User: The target is a DUF2281 domain-containing protein from Gammaproteobacteria.

Target sequence: MGVKSVSLQDKKSIIIDFLKKCNLYSDQKLLDYERRMNHASEHEGGELLQKKHDWTSYRDFNRYTIEELSGDELDDWL

Starting minibinder: EKRLDEFFSALEELGSAFSDEIAKGDDDDDDYESLMKAYERFDEVYESLVREESSSSSSSNSPSSVLLFILGRAVQPASPIFESILRR

Here is the predicted structure of the unmutated complex.
């Protein structure tokens, strides 16, 4: 059989789909932490706030990466 | 490269495992076996590629190293995802 590598379009689609799934999960966690923060004591609130910041940073980075892949700036790198 | 094809296959499997967990509603608190297997396979292939890039000596412009950098950055904050899965 012939040698068949993953095409550029497939590489972009696979990575973008993965990051979108990660962000869907991140959005669910962020909503959960917001709800928990509304009922948390001051001690628990600090930990929950840190978790919320971590998930937000992750989501924002993934969103940025998706935008980069949707363009053509990384095409030579793939 | 065969490793690169394997890497994308493992990434698709990991993504599918995440979709399955999302569909389950995340209130199932101890059924992560499929996700853990997909992660272990992905981690194995990823580490193999990282090792290969380090051994390639001065391969600074390799497409594989850029891909690893991009995905490494996307997985670097994955601590929240994998900590949640691994129970902190």
């Amino acid at each position: 059989m012939g040698v068949k590598s993953v095409s550029l379009q497939d590489k972009k689609s696979i990575i973008i789909d993965f990051l979108k799934k990660c962000n869907l999960y991140s959005d669910q966690k962020l909503l959960d932490y917001e709800r928990r923060m509304n009922h948390a004591s001051e001690h628990e609130g600090g930990e929950l706030l840190q978790k919320k910041h971590d998930w937000t940073s992750y989501r924002d980075f993934n969103r940025y990466t998706i935008e980069e892949l949707s363009g053509d700036e990384l095409d030579d790198w793939l | 490269e065969k490793r690169l094809d394997e890497f994308f296959s493992a990434l698709e499997e990991l993504g599918s495992a995440f979709s399955d967990e999302i569909a389950k509603g995340d209130d199932d608190d101890d059924d992560y076996e499929s996700l853990m297997k997909a992660y272990e396979r992905f981690d194995e292939v990823y580490e193999s590629l990282v090792r290969e890039e380090s051994s390639s000596s001065s391969s600074s412009n390799s497409p594989s190293s850029v891909l690893l950098f991009i995905l490494g950055r996307a997985v670097q904050p994955a601590s929240p995802i994998f900590e949640s899965i691994l129970r902190r």

Advisor: All structures and effects on binding here are computed, judged from predictions of the interface rather than measured.

User: Are glutamine in place of the binder's Phe8 and tryptophan in place of Leu67, together, neutral for binding?

Advisor: No, they are predicted to be detrimental. In the starting design, Phe8 rests against the target's Val6, Lys11 and Ile14, and Leu67 against its Ile15 and Leu78. The variant has no reliable pose. Either a polar amide or a bulky ring could disturb these largely nonpolar contacts.

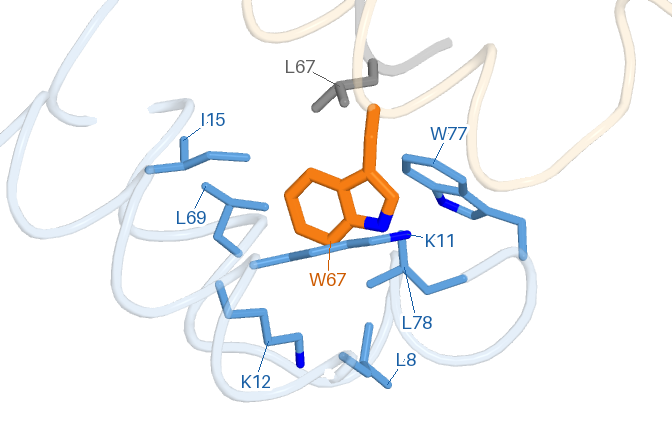
Tryptophan in place of Leu67, with the old side chain gray, the new one orange and target residues, including Ile15, Trp77 and Leu78, blue. Each close-up shows one of several predicted models, with close polar atoms joined by dashes; the text counts only contacts that most of the models share.

User: Would glutamine in place of Leu14, isoleucine in place of Leu67 and valine in place of Pro77 make binding worse or better?

Advisor: Worse, by prediction, with no dependable placement on the target. Leu14 normally touches the target's Phe18, while Pro77 has no consistent partner. Added polarity at 14 or altered branching at 67 may spoil the fit, but the effects cannot be separated.

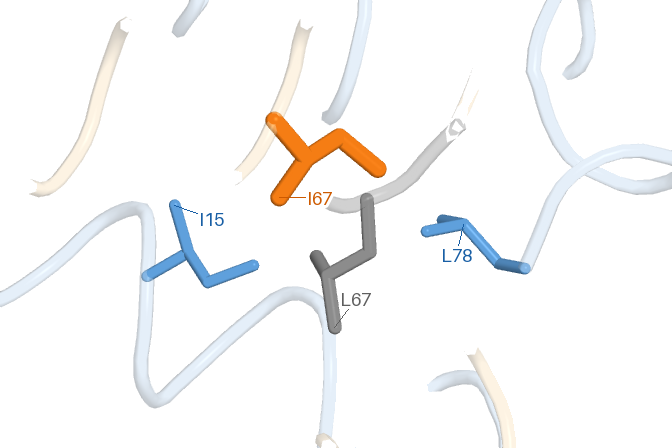
Isoleucine in place of Leu67, beside the target's Ile15 and Leu78.

User: With histidine in place of Phe18, isoleucine in place of Val66 and arginine in place of Glu83, is the binder stronger or weaker?

Advisor: Weaker, as modelled, and its position becomes uncertain. The original residues meet the target's own Phe18, Trp77 and Lys51, respectively. Histidine is more polar than phenylalanine, and arginine reverses the charge that forms a salt bridge to Lys51, so either might contribute.

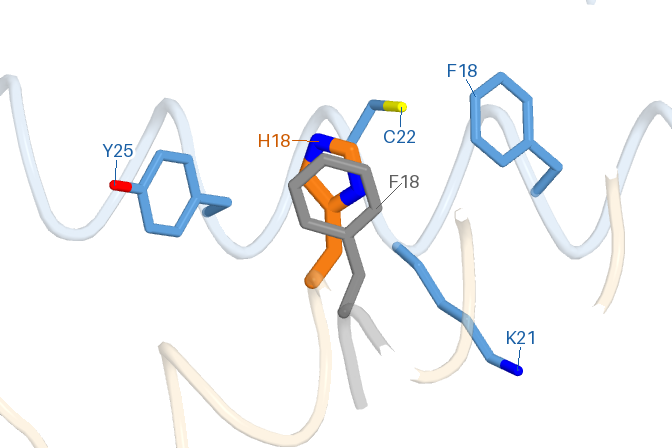
Histidine in place of the binder's Phe18, near the target's Phe18, Cys22 and Tyr25.

User: Is threonine in place of Phe8 neutral on its own?

Advisor: No, it is predicted to hurt, leaving no trustworthy pose. This isolates position 8 on the binder's first helix. The target's Val6, Ile14 and the carbon chain of Lys11 apparently need a large nonpolar partner, which threonine cannot supply.

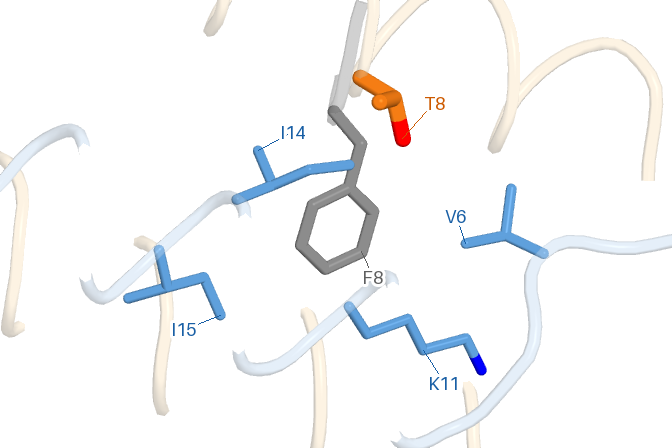
Threonine in place of Phe8, facing the target's Val6, Lys11, Ile14 and Ile15.

User: Would tyrosine in place of Arg73 and valine in place of Ile81 worsen or improve binding?

Advisor: The prediction improves, making this the best design so far. Both sit on the binder's third helix. Arg73 touches the target's Phe61, whereas tyrosine reaches Tyr58 too, plausibly suiting this aromatic surface. Val81 loses isoleucine's steady contacts with the target's Cys22, Tyr25, Trp55 and Tyr58. The binder's Leu71 picks up the target's Ile15, and Pro77 replaces Pro80 against the target's Trp55. Both mutations carry forward, with neither tested alone.

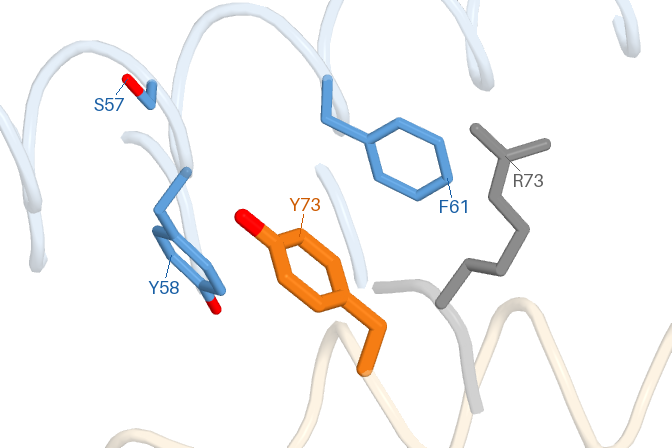
Tyrosine in place of Arg73, beside the target's Tyr58 and Phe61.

User: Do serine in place of Tyr32 and glycine in place of Arg88 give a stronger or weaker binder than the best design so far?

Advisor: Neither; predicted binding is about equal, so they are not kept. Loop position 32 has no lasting target contact either way. Terminal Arg88 only grazes the target, and glycine makes a backbone hydrogen bond to the target's Tyr33. The binder's Asp26 also nears the target's like-charged Asp32.

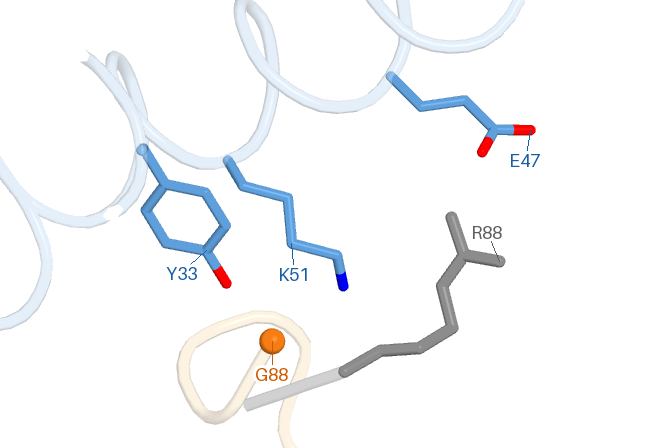
Glycine in place of Arg88, near the target's Tyr33, Glu47 and Lys51.

User: Is it neutral to put valine in place of Ile22, leucine in place of Gly25 and threonine in place of Ile85?

Advisor: No, predicted binding is far worse, with no credible pose. Ile22 normally lies against the target's Leu24 and Tyr25, while Gly25 and Ile85 only brush its Gln28 and Lys51. Shortening Ile22 may weaken packing, and replacing glycine may strain the loop.

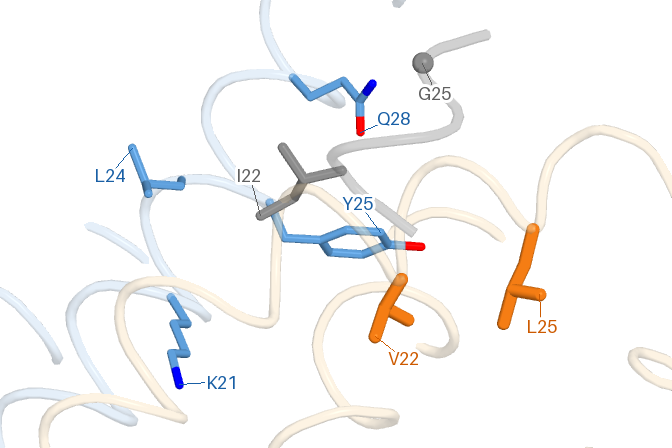
Valine in place of Ile22 and leucine in place of Gly25, near the target's Leu24, Tyr25 and Gln28.

User: Would valine in place of Ile70 and aspartate in place of Arg88 help or hurt?

Advisor: Neither, in the predictions, and they are set aside. Ile70 touches the target's Thr65, and valine adds its Phe61 and Trp77, without evident benefit. Asp88 stays peripheral, which may explain why the charge reversal is tolerated.

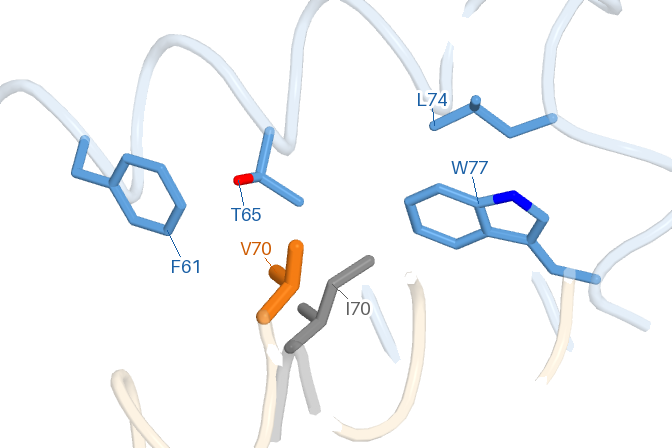
Valine in place of Ile70, among the target's Phe61, Thr65, Leu74 and Trp77.

User: Which describes tyrosine in place of Leu4, methionine in place of Leu14 and histidine in place of Arg88: stronger or weaker?

Advisor: Neither; binding is expected to be similar, so the best design so far stands. Tyr4 loses leucine's faint contact with the target's Lys11, and His88 makes a backbone hydrogen bond with its Lys51. Met14 preserves the contact with the target's Phe18, as suits another flexible, nonpolar side chain.

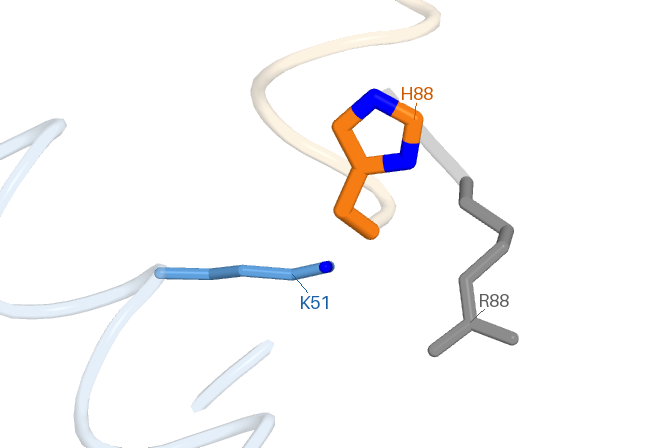
Histidine in place of Arg88, beside the target's Lys51.

User: Are glutamate in place of Gly15, aspartate in place of Ile85 and tryptophan in place of Leu86 neutral?

Advisor: No, the prediction worsens and the pose is unresolved. Gly15 sits near the target's Phe18 and Lys21, and Ile85 skims its Lys51. Leu86 rests on the target's Trp55 and makes a backbone hydrogen bond to its Tyr33. New charges or extra bulk could disrupt these spots.

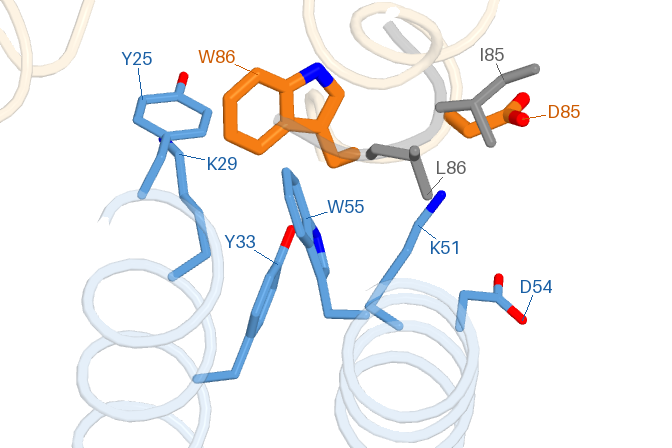
Tryptophan in place of Leu86 and aspartate in place of Ile85, near the target's Tyr33, Lys51 and Trp55.

User: Would leucine in place of Phe42, isoleucine in place of Pro80 and aspartate in place of Ser84 make binding worse or better?

Advisor: Better, as computed, and all three enter the best design so far. None of the old residues has a steady target contact at this stage, nor does Leu42. Ile80, however, lies against the target's Trp55 and Tyr58. Asp84 touches its Trp55, hydrogen bonds to its Tyr25 and forms a salt bridge with its Lys29. Nonpolar packing beside a complementary charge plausibly helps, although the pose also shifts, trading other contacts.

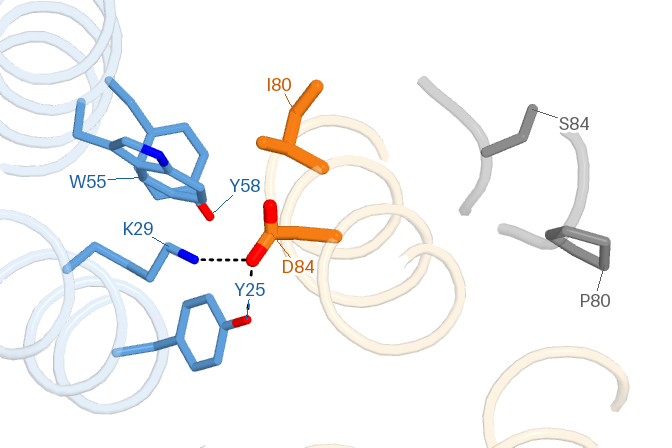
Aspartate in place of Ser84 and isoleucine in place of Pro80, with the target's Tyr25, Lys29, Trp55 and Tyr58.

User: Do alanine in place of Leu4, threonine in place of Phe8 and valine in place of Ile80 strengthen or weaken the binder?

Advisor: They weaken predicted binding greatly, and no convincing pose remains. All three side chains shrink. Leu4 is marginal, but Phe8 by now covers the target's Ile15 as well, and Ile80 its two aromatic rings. Thr8 already scores poorly alone, making it a likely contributor.

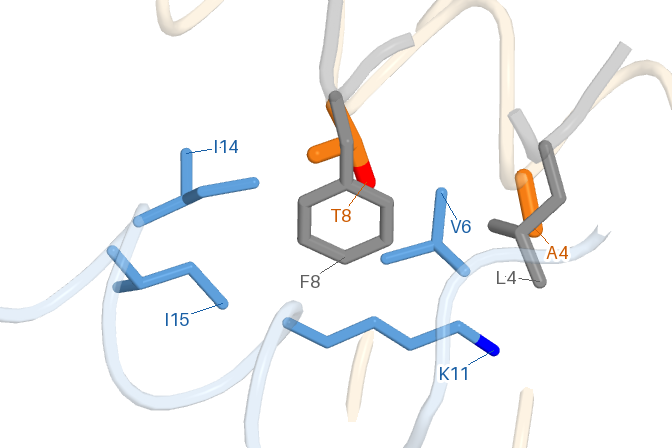
Threonine in place of Phe8 and alanine in place of Leu4, near the target's Val6, Lys11, Ile14 and Ile15.

User: Are arginine in place of Phe8, isoleucine in place of Glu12 and tyrosine in place of Phe18 neutral?

Advisor: No, they are predicted to be very detrimental, with the binder's placement unclear. Glu12 normally touches the target's Ile14, and the binder's Phe18 meets the target's Phe18 and Cys22. Arginine would bring positive charge to a nonpolar patch beside the target's Lys11, though the other mutations may share the blame.

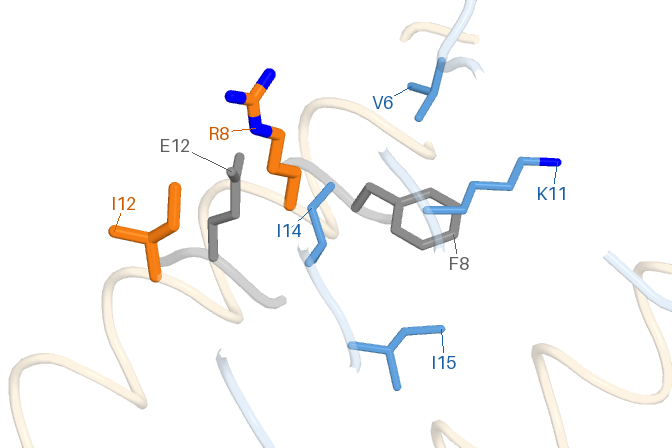
Arginine in place of Phe8 and isoleucine in place of Glu12, facing the target's Val6, Lys11, Ile14 and Ile15.

User: Would lysine in place of Val66 make binding worse or better?

Advisor: Better, by prediction, and it joins the best design so far. Both residues touch the target's Trp77, which the binder's Phe69 now reaches too. Lysine's long chain and positive tip can suit a tryptophan ring, though the contacts do not establish that explanation.

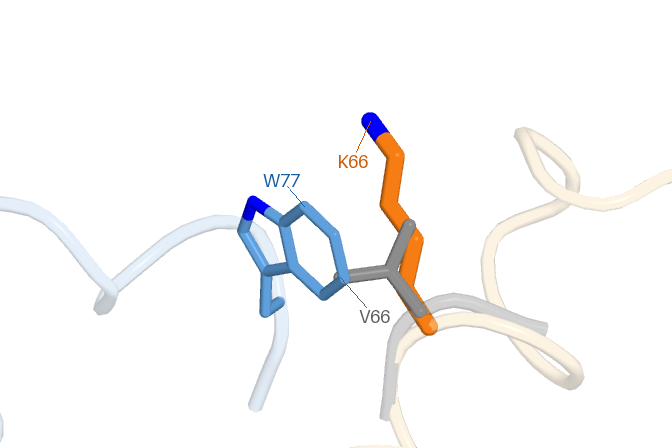
Lysine in place of Val66, beside the target's Trp77.

User: With leucine in place of Ala74 and glutamine in place of Arg88, is the binder stronger or weaker?

Advisor: Weaker, as modelled, despite new contacts. Ala74 scarcely reaches the target's Ile15 and Phe18, whereas leucine presses against its Ile15 and Leu19. Position 88 gains a hydrogen bond to the target's Tyr25, but the binder's Pro77 loses the target's Asn62. Since other substitutions at 88 are tolerated, crowding at 74 is a plausible cause.

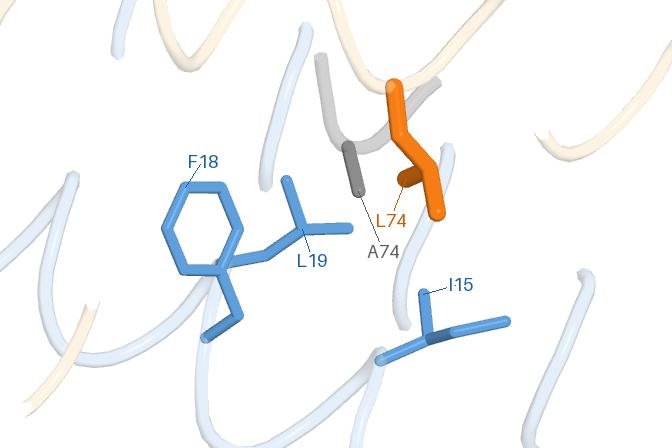
Leucine in place of Ala74, among the target's Ile15, Phe18 and Leu19.

User: Are glycine in place of Ser19, arginine in place of Lys37 and alanine in place of Pro77 neutral?

Advisor: No, they are predicted to be beneficial, and all are kept. Position 19 still just grazes the target's Lys21, and 37 has no steady contact. Ala77 retains proline's packing and backbone hydrogen bond with the target's Tyr58, but gives up its Leu19 and Asn62. The binder's Tyr73 now reaches Leu19 and hydrogen bonds to the target's backbone at Phe61 and Asn62, while losing its packing on Phe61. Alanine may let the helix settle differently, though it is not tested alone.

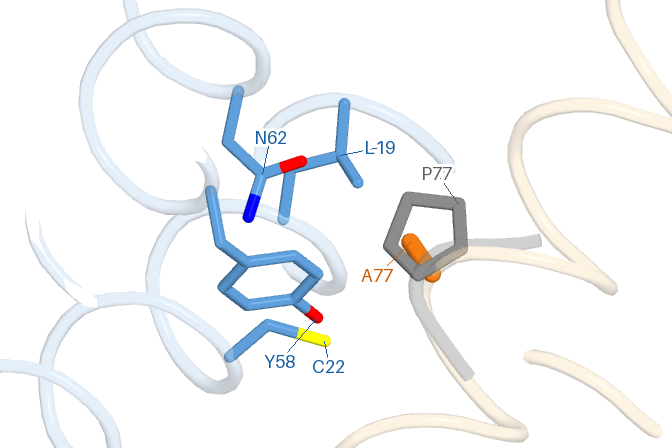
Alanine in place of Pro77, near the target's Leu19, Cys22, Tyr58 and Asn62.

User: Which design is best overall, and what does this target want?

Advisor: That last design, which has a confidently modelled interface and is predicted to bind far better than the start: EKRLDEFFSALEELGSAFGDEIAKGDDDDDDYESLMRAYERLDEVYESLVREESSSSSSSNSPSSKLLFILGYAVQAASIVFEDILRR

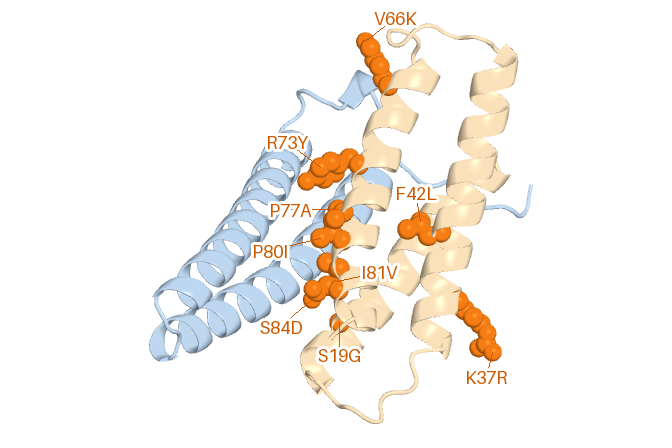
The final complex, with the target pale blue, the binder pale orange and side chains that differ from the start as orange spheres.

The predictions favor large nonpolar side chains on the binder's first helix: Phe8 against the target's Val6, Lys11, Ile14 and Ile15, with Leu11, Leu14 and Phe18 around the target's Phe18, and Ile22 against its Leu24 and Tyr25.

On the third helix, they favor Lys66, Leu67, Phe69 and Ile70 around the target's Trp77 and Leu78, and Tyr73 for both packing and hydrogen bonding near its Asn62. Small Ala77 and nonpolar Ile80 and Val81 meet the target's Tyr58, while acidic Asp84 pairs with its Tyr25 and Lys29. Position 88 appears permissive.

The predictions argue against small or polar residues at binder position 8 and, less certainly, against bulk at 74 or trimming Ile22 and Ile80. Only Thr8 and Lys66 are tested singly, so the other preferences remain inferences.